Researcher: Which surface of the target, a bacterial DUF503 domain-containing protein, does this nanobody cover?

The target sequence is: MMVAVCQIELYIPGCTSLKEKRFALKSVKTRIRNKFNVSVSEIDKNDKWQRATLGIAFICNDRKIIDSAFTQILTLIEGDVRLEVIDHIVDIY

The starting nanobody is: QLQLVESGGGLVQAGGSMRLSCAASRNIDDYLVGWHRQAPGKQRELVAKIRGDKTNYADSVKGRFTISRDNTKNTVYLQMNSLKVEDTAVYYCAAQPDKDNTDYWGQGTQVTVSS

Here is the predicted structure of the unmutated complex.
């Protein structure tokens, strides 16, 4: 049994309020939850309108499934013009 | 200090085309550059962005607008085709350096689409 986690650093270009940031993040978090059996939450940068850190976690016993899921999730996020992926870190426990 | 100057706006009939330019005062090859627009009484929205060769578009402009750049001129372009009255707005160029949290903005250029 492995616990897979991914931390994704996001930039939200031109965002001018916490309300605008939360709207964009809610949209992408909902789409992630609808397509993947994962936990997703904003875990850092709550004081910055143009930055967010998303945390994603799930339990799996197959490394190839983990890698495929995170690749697809990153592609989903990158398809949203409002969001720019700056960096990501994967940890498996 | 980076300076951005937009040009190319004006009046155009619906269905027409227009090309906006964003000239930078220095090299922006490594920057995330975006075109934003703000119609009267509405919030500013990002319509297109480019970083390196990677581009992305808002759904409202996909297939009609193309963002591109000319690195030899430090210039980013927005080609706008099949223009609609709802595309009427002030268009702003913005740039974000990779390692800096500071956004740089141009003064804006008016685009008016008449029916």
């Amino acid at each position: 049994m492995m616990v897979a986690v991914c931390q994704i650093e996001l930039y939200i270009p031109g965002c001018t309020s916490l309300k605008e940031k939360r709207f964009a993040l809610k949209s992408v978090k909902t789409r992630i939850r609808n397509k993947f059996n994962v936990s997703v939450s904003e875990i850092d940068k709550n004081d910055k309108w143009q930055r967010a850190t998303l945390g994603i976690a799930f339990i799996c016993n197959d490394r190839k499934i983990i890698d495929s899921a995170f690749t697809q999730i990153l592609t989903l996020i990158e398809g949203d013009v409002r969001l720019e992926v700056i960096d990501h870190i994967v940890d498996i426990y | 200090q980076l300076q951005l100057v937009e040009s190319g706006g004006g009046l155009v009939q619906a269905g027409g085309s227009m090309r906006l330019s964003c000239a930078a005062s220095r090299n922006i090859d490594d920057y995330l550059v975006g075109w934003h627009r703000q119609a009267p009484g509405k919030q500013r929205e990002l319509v297109a962005k480019i970083r390196g060769d990677k581009t992305n578009y808002a759904d409202s402009v996909k297939g009609r607008f193309t963002i591109s750049r000319d690195n030899t001129k430090n210039t980013v372009y927005l080609q706008m085709n099949s223009l609609k009255v709802e595309d009427t707005a002030v268009y702003y160029c913005a740039a974000q350096p990779d390692k800096d949290n500071t956004d740089y903005w141009g003064q804006g250029t008016q685009v008016t689409v008449s029916s």

Modeller: It covers strand residues Tyr11 and Glu84, loop residues including Pro13, Gly14, Gln50 and Val81, and Glu78 on a helix. Numbering runs sequentially along each chain, without an antibody scheme. All structures here are computed, and each replacement's effect is inferred from a prediction of the interface, not measured.

Researcher: What does N101D do in CDR3?

Modeller: Binder Asn101 only grazes target Arg51. Predicted binding is essentially unchanged, so the starting sequence remains the working design. The aspartate finds no steady partner, despite the positive charge nearby.

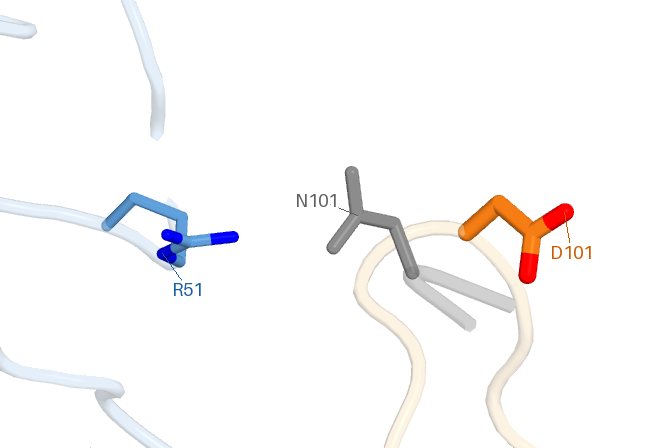
N101D beside target Arg51, with the old side chain gray, the new one orange and the target blue. Throughout, dashed lines are the polar contacts of just the one model drawn; only those that persist from model to model count as bonds in the text.

Researcher: And N101S, at that same glancing contact?

Modeller: The variant is predicted to bind about as well and is not kept. Serine makes no lasting contact, and the binder's own Arg51 stops packing against target Glu84, apparently at little cost.

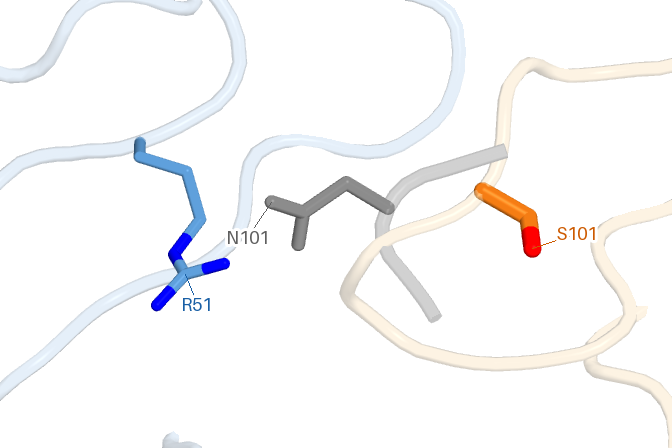
N101S beside target Arg51.

Researcher: What about K49S in CDR2?

Modeller: Binder Lys49 hydrogen-bonds to the backbone of target Val81 and Leu83, rests against Val81 and forms a salt bridge with Glu84. The replacement is predicted to destabilize the complex greatly. No reliable binding arrangement emerges, probably because serine has neither the reach nor the charge for those interactions.

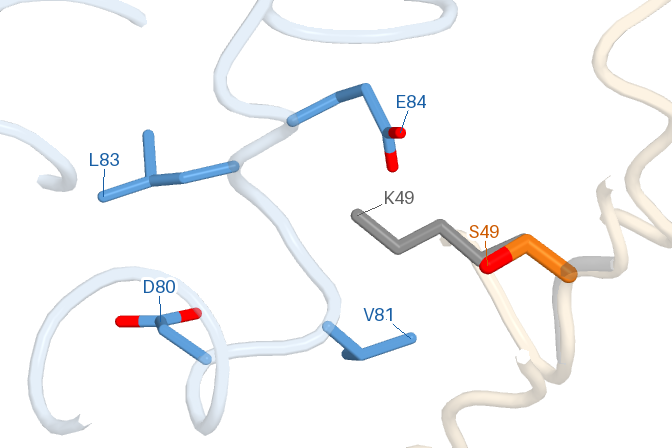
K49S laid onto the earlier pose, near target Val81, Leu83 and Glu84.

Researcher: How does K49Y+N56Y fare?

Modeller: Besides that lysine, it replaces CDR2 Asn56, which bonds to the backbone of target Glu78 and touches Val81. Predicted binding is far weaker. The nanobody cannot be placed with confidence. Losing the lysine may be enough, though two bulky rings could also crowd the site.

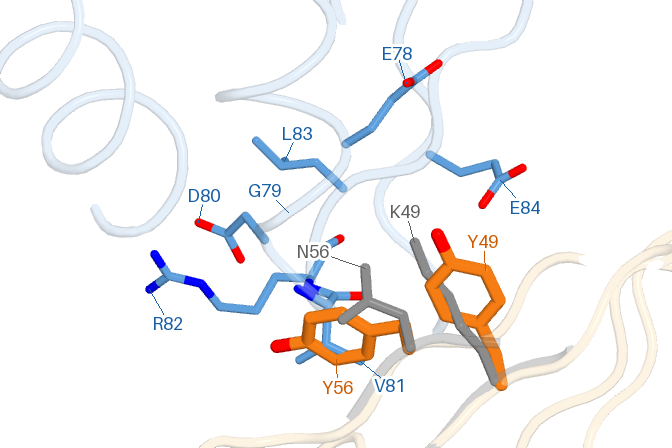
K49Y+N56Y laid onto the earlier pose, near target Glu78, Val81 and Glu84.

Researcher: What happens with D98L?

Modeller: Binder Asp98, in CDR3, has no steady target contact. The replacement is predicted to stabilize the complex and enters the working design. Leucine lies against target Tyr11, and the backbones of binder Leu98 and Asp100 both hydrogen-bond to target Arg51. A nonpolar side chain probably suits the aromatic ring better and helps settle the loop.

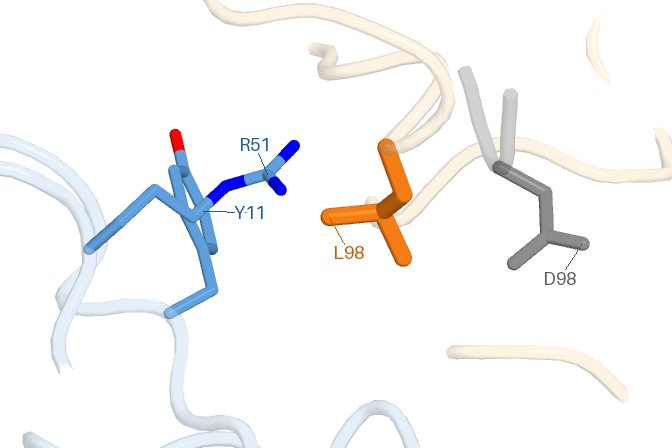
D98L with target Tyr11 and Arg51.

Researcher: And Q96F+L98P on that design?

Modeller: Binder Gln96 and Leu98 both touch target Tyr11, and the leucine has its backbone bond to target Arg51. Predicted binding is much weaker. Phenylalanine reaches target Tyr11 and Pro13, but proline holds no contact. Losing the leucine's interactions is a plausible cause, though neither replacement is seen alone.

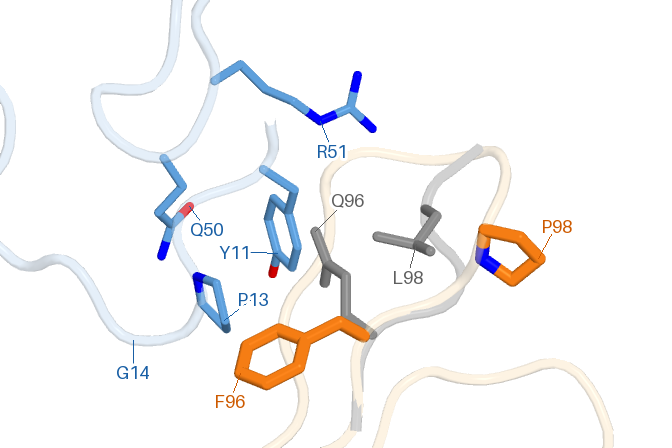
Q96F+L98P with target Tyr11, Pro13 and Arg51.

Researcher: What does N56A do to the contacts with target Glu78 and Val81?

Modeller: Predicted stability stays about level, and the working design keeps asparagine. Alanine still touches target Val81 but gives up the bond to the Glu78 backbone, suggesting that this bond is dispensable.

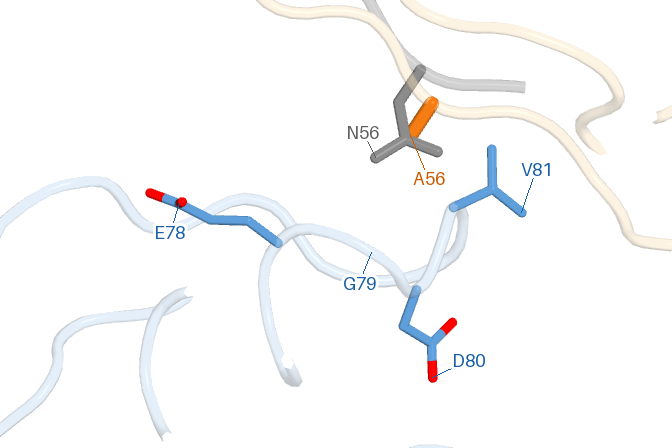
N56A near target Glu78 and Val81.

Researcher: And N56I, replacing that same asparagine?

Modeller: This is predicted to destabilize the complex severely, leaving no trustworthy pose. Since alanine is tolerated, the missing hydrogen bond is an unlikely explanation. The branched isoleucine may simply not fit so close to the target backbone.

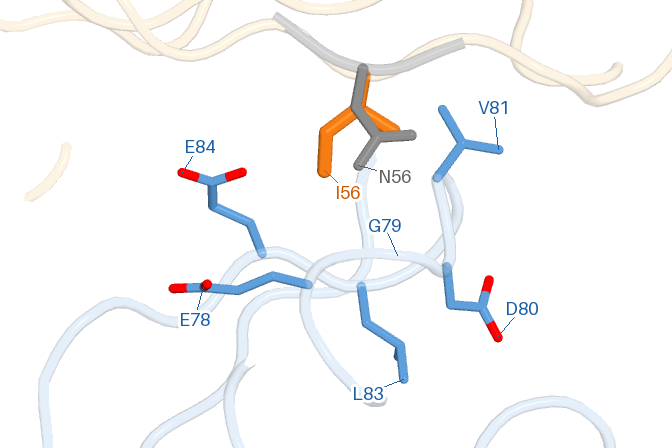
N56I laid onto the earlier pose, near target Glu78, Gly79 and Val81.

Researcher: What comes of Q96E+L98W?

Modeller: Both old side chains sit against target Tyr11. Predicted binding is weaker. Glutamate hydrogen-bonds to Tyr11 and touches it and Pro13, while tryptophan lies on target Glu84 and Ile86 instead. Elsewhere, binder His36 leaves target Pro13, binder Arg51 loses its bond to the target Val85 backbone, and binder Asp100 loses its bond to target Arg51. The large ring may shift the interface, but the glutamate could contribute.

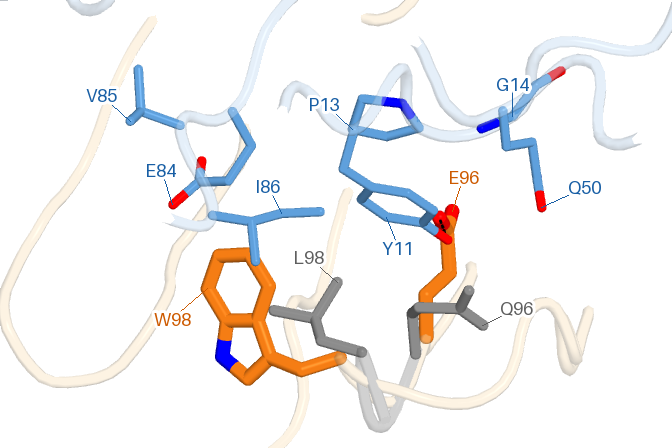
Q96E+L98W with target Tyr11, Pro13, Glu84 and Ile86.

Researcher: How about L98F+D100L?

Modeller: Both binder residues bond through their backbones to target Arg51, and Leu98 also meets Tyr11. The pair is predicted to destabilize the complex. Phenylalanine sits on target Glu84, and the new leucine only brushes target Arg51. Binder Lys99 picks up contacts with target Arg51 and Ile86, but binder Arg51 again loses Val85. Both aromatics at position 98 leave Tyr11, hinting that leucine fits better, although each comes with another replacement.

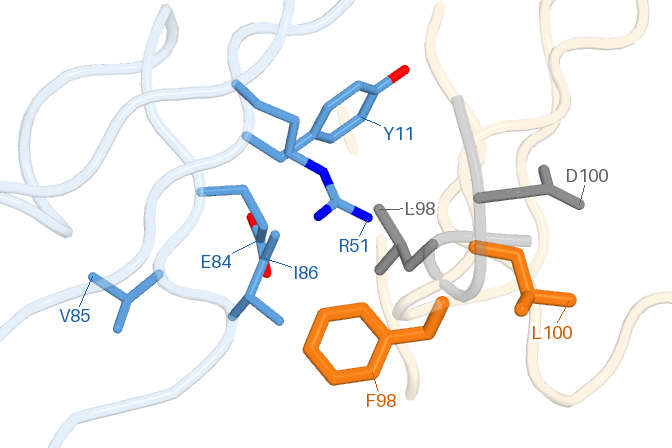
L98F+D100L with target Tyr11, Arg51 and Glu84.

Researcher: What does K49L+D103A give?

Modeller: It removes the lysine's network around target Glu84 and the hydrogen bond from CDR3 Asp103 to target Gln50. Predicted binding is far weaker, with no dependable placement. Neither new side chain can make those polar interactions. Their effects cannot be separated, but the result fits the other variants lacking binder Lys49.

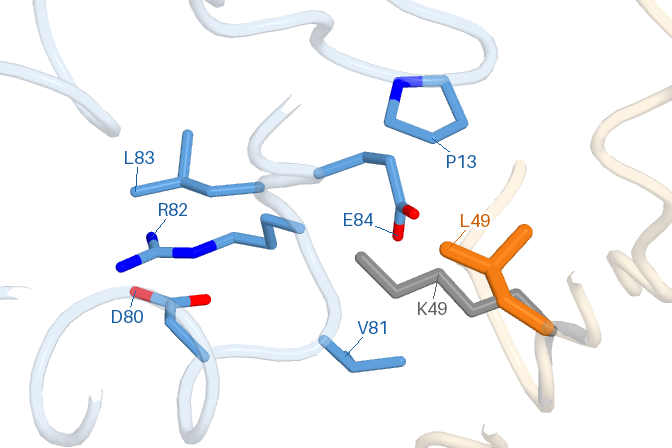
K49L laid onto the earlier pose, near target Val81, Leu83 and Glu84.

Researcher: And N101D+D103E?

Modeller: In the working design, binder Asn101 hydrogen-bonds to target Arg51, and Asp103 to target Gln50. Predicted binding is stronger, so both replacements join D98L. Asp101 forms salt bridges with target Lys48 and Arg51. Glu103 packs against and bonds to target Tyr11 and Gln50, and also bonds to the Gly14 backbone. Complementary charge and longer reach may both help. N101D alone is neutral in the starting design, but that loop lacks Leu98, so the credit stays with the pair.

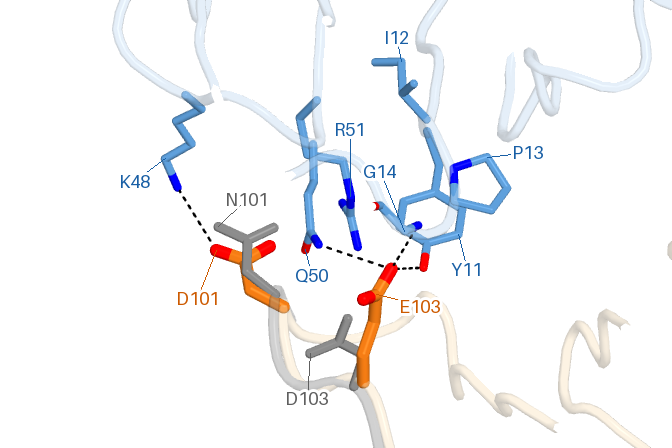
N101D+D103E with target Tyr11, Gly14, Lys48, Gln50 and Arg51.

Researcher: What about R51W in the binder's CDR2?

Modeller: This arginine makes a salt bridge with target Glu84 and a hydrogen bond to the Val85 backbone. The prediction is a large destabilization, with no convincing pose. Tryptophan is uncharged and rigid, so it probably cannot serve both partners.

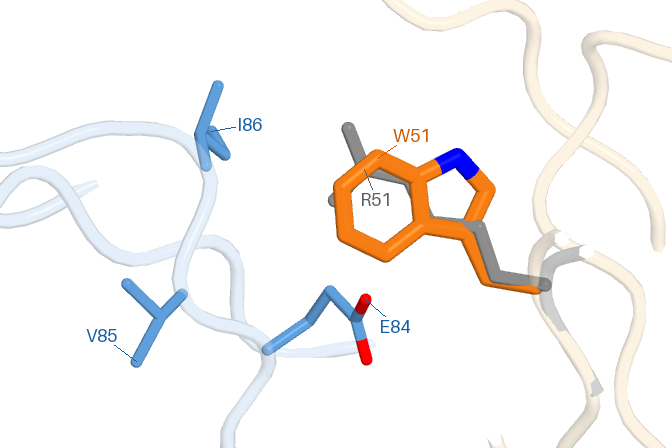
Binder R51W laid onto the earlier pose, near target Glu84, Val85 and Ile86.

Researcher: How does N56A behave in the present working design?

Modeller: Binder Asn56 still contacts target Glu78 and Val81. Predicted binding again hardly changes, and asparagine stays. Alanine retains the Val81 contact, while binder Leu32 gains one with target Pro13. The bond to Glu78 again looks optional.

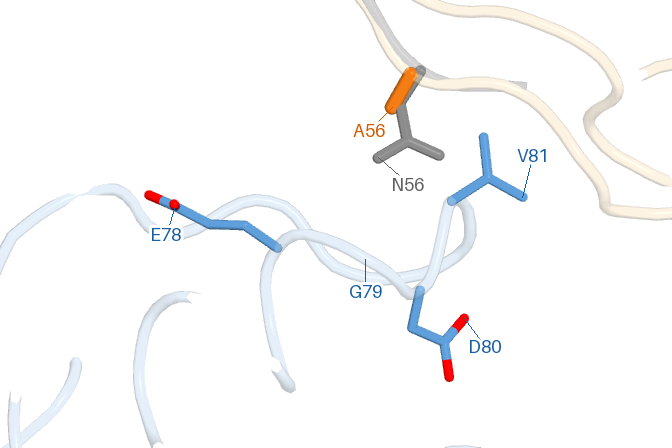
N56A with target Glu78, Gly79, Asp80 and Val81.

Researcher: And L32R in CDR1?

Modeller: Binder Leu32 lies against target Tyr11 and Glu84. The variant has weaker predicted binding. Arginine keeps both contacts and adds a salt bridge to Glu84, but binder Lys49 loses its own. Binder Gln96 gains a bond to Tyr11, while binder His36 and Arg51 lose target Pro13 and Val85, respectively. The new charge seems to compete for a glutamate that already has partners.

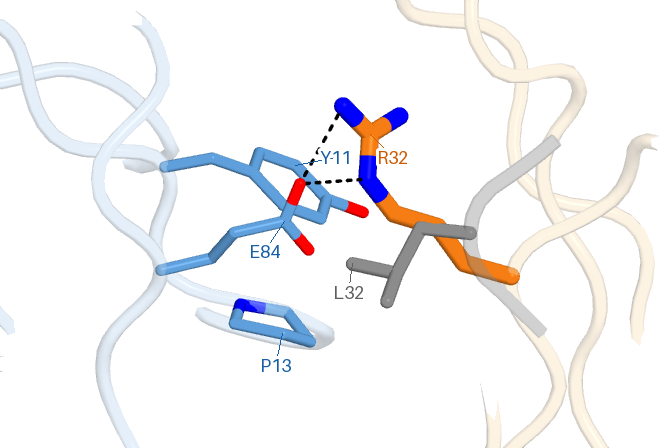
L32R with target Tyr11, Pro13 and Glu84.

Researcher: What happens with L32E+D101L?

Modeller: It replaces that same leucine and the aspartate paired with target Lys48 and Arg51. Together they are predicted to destabilize the complex sharply, and the pose is too uncertain to give contacts. Glutamate may repel target Glu84, and leucine cannot form the salt bridges; either could matter.

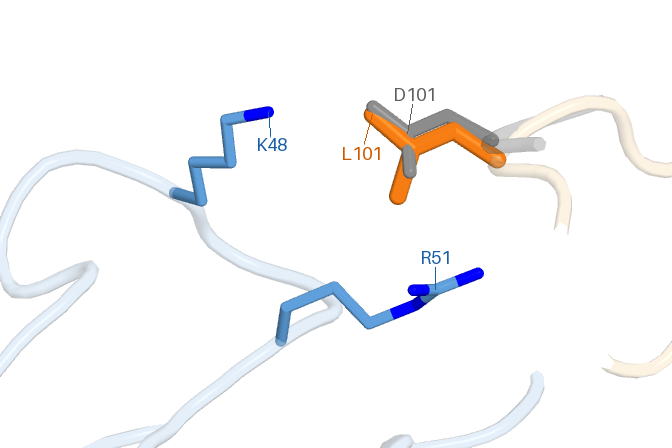
D101L laid onto the earlier pose, near target Lys48 and Arg51.

Researcher: What does Q96T+P97D do?

Modeller: In CDR3, Gln96 rests on target Tyr11, while Pro97 has no steady partner. The pair is predicted to stabilize the complex and is carried forward. Threonine both touches and hydrogen-bonds to Tyr11; Asp97 makes no lasting contact. Binder Leu32 gains target Pro13 and binder Asp101 gains Tyr11, though binder Asp100 loses its bond to target Arg51. A shorter side chain, a backbone freed from proline, or both may let the loop fit more closely.

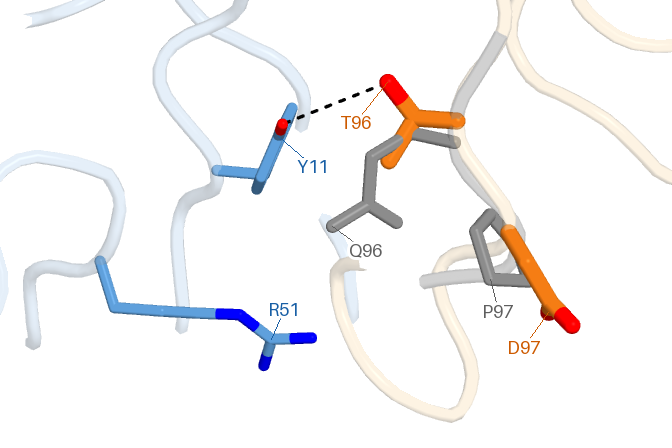
Q96T+P97D with target Tyr11 and Arg51.

Researcher: And K54N+Y57F in CDR2?

Modeller: Binder Lys54 forms a salt bridge with target Glu78, and Tyr57 just skims target Val81. Predicted binding is about the same, so the working design stands. Asparagine has no steady contact, and phenylalanine still skims Val81. That salt bridge apparently contributes little.

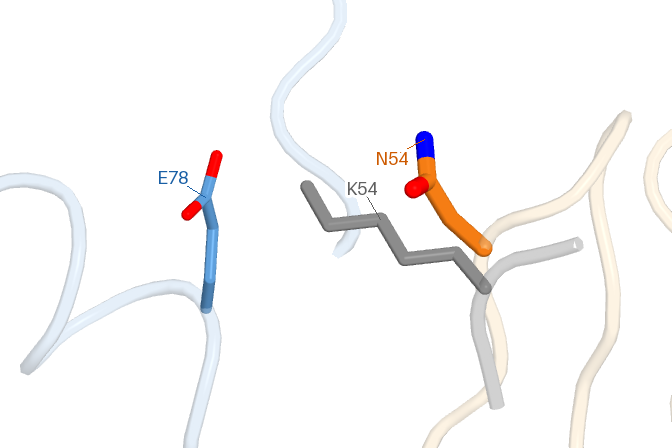
K54N beside target Glu78.

Researcher: Which design comes out best overall?

Modeller: The one carrying Q96T+P97D+D98L+N101D+D103E, all in CDR3. Its predicted binding is far stronger than the starting nanobody's, and its interface is modelled with confidence.

Its sequence is: QLQLVESGGGLVQAGGSMRLSCAASRNIDDYLVGWHRQAPGKQRELVAKIRGDKTNYADSVKGRFTISRDNTKNTVYLQMNSLKVEDTAVYYCAATDLKDDTEYWGQGTQVTVSS

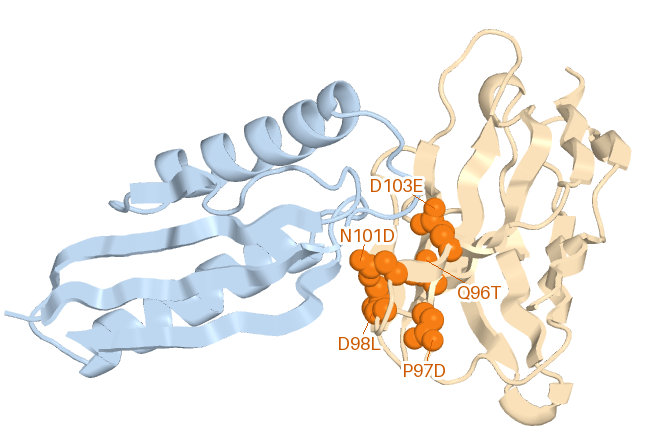
The whole final complex, with the target pale blue, the binder pale orange and side chains that differ from the start as orange spheres.

Researcher: What does this target want from a binder?

Modeller: The predictions favor long, positive side chains at binder positions 49 and 51, where lysine and arginine pair with target Glu84 and bond to the neighboring backbone. Around target Tyr11, they favor leucines at binder positions 32 and 98, and the small hydrogen-bonding Thr96 together with Asp97. They also favor the acidic binder pair Asp101 and Glu103, the first facing target Arg51 and the second reaching Tyr11, Gln50 and Gly14. Framework residues His36, Arg44, Leu46 and Trp105 cover target Pro13 and Gly14, though no variant probes them.

The binder's contacts with target Glu78 appear expendable. The predictions argue against replacing binder Lys49 or Arg51, placing a charge at position 32 or adding bulk at 56. Less certainly, since those replacements come in pairs, they also disfavor proline or an aromatic ring at 98.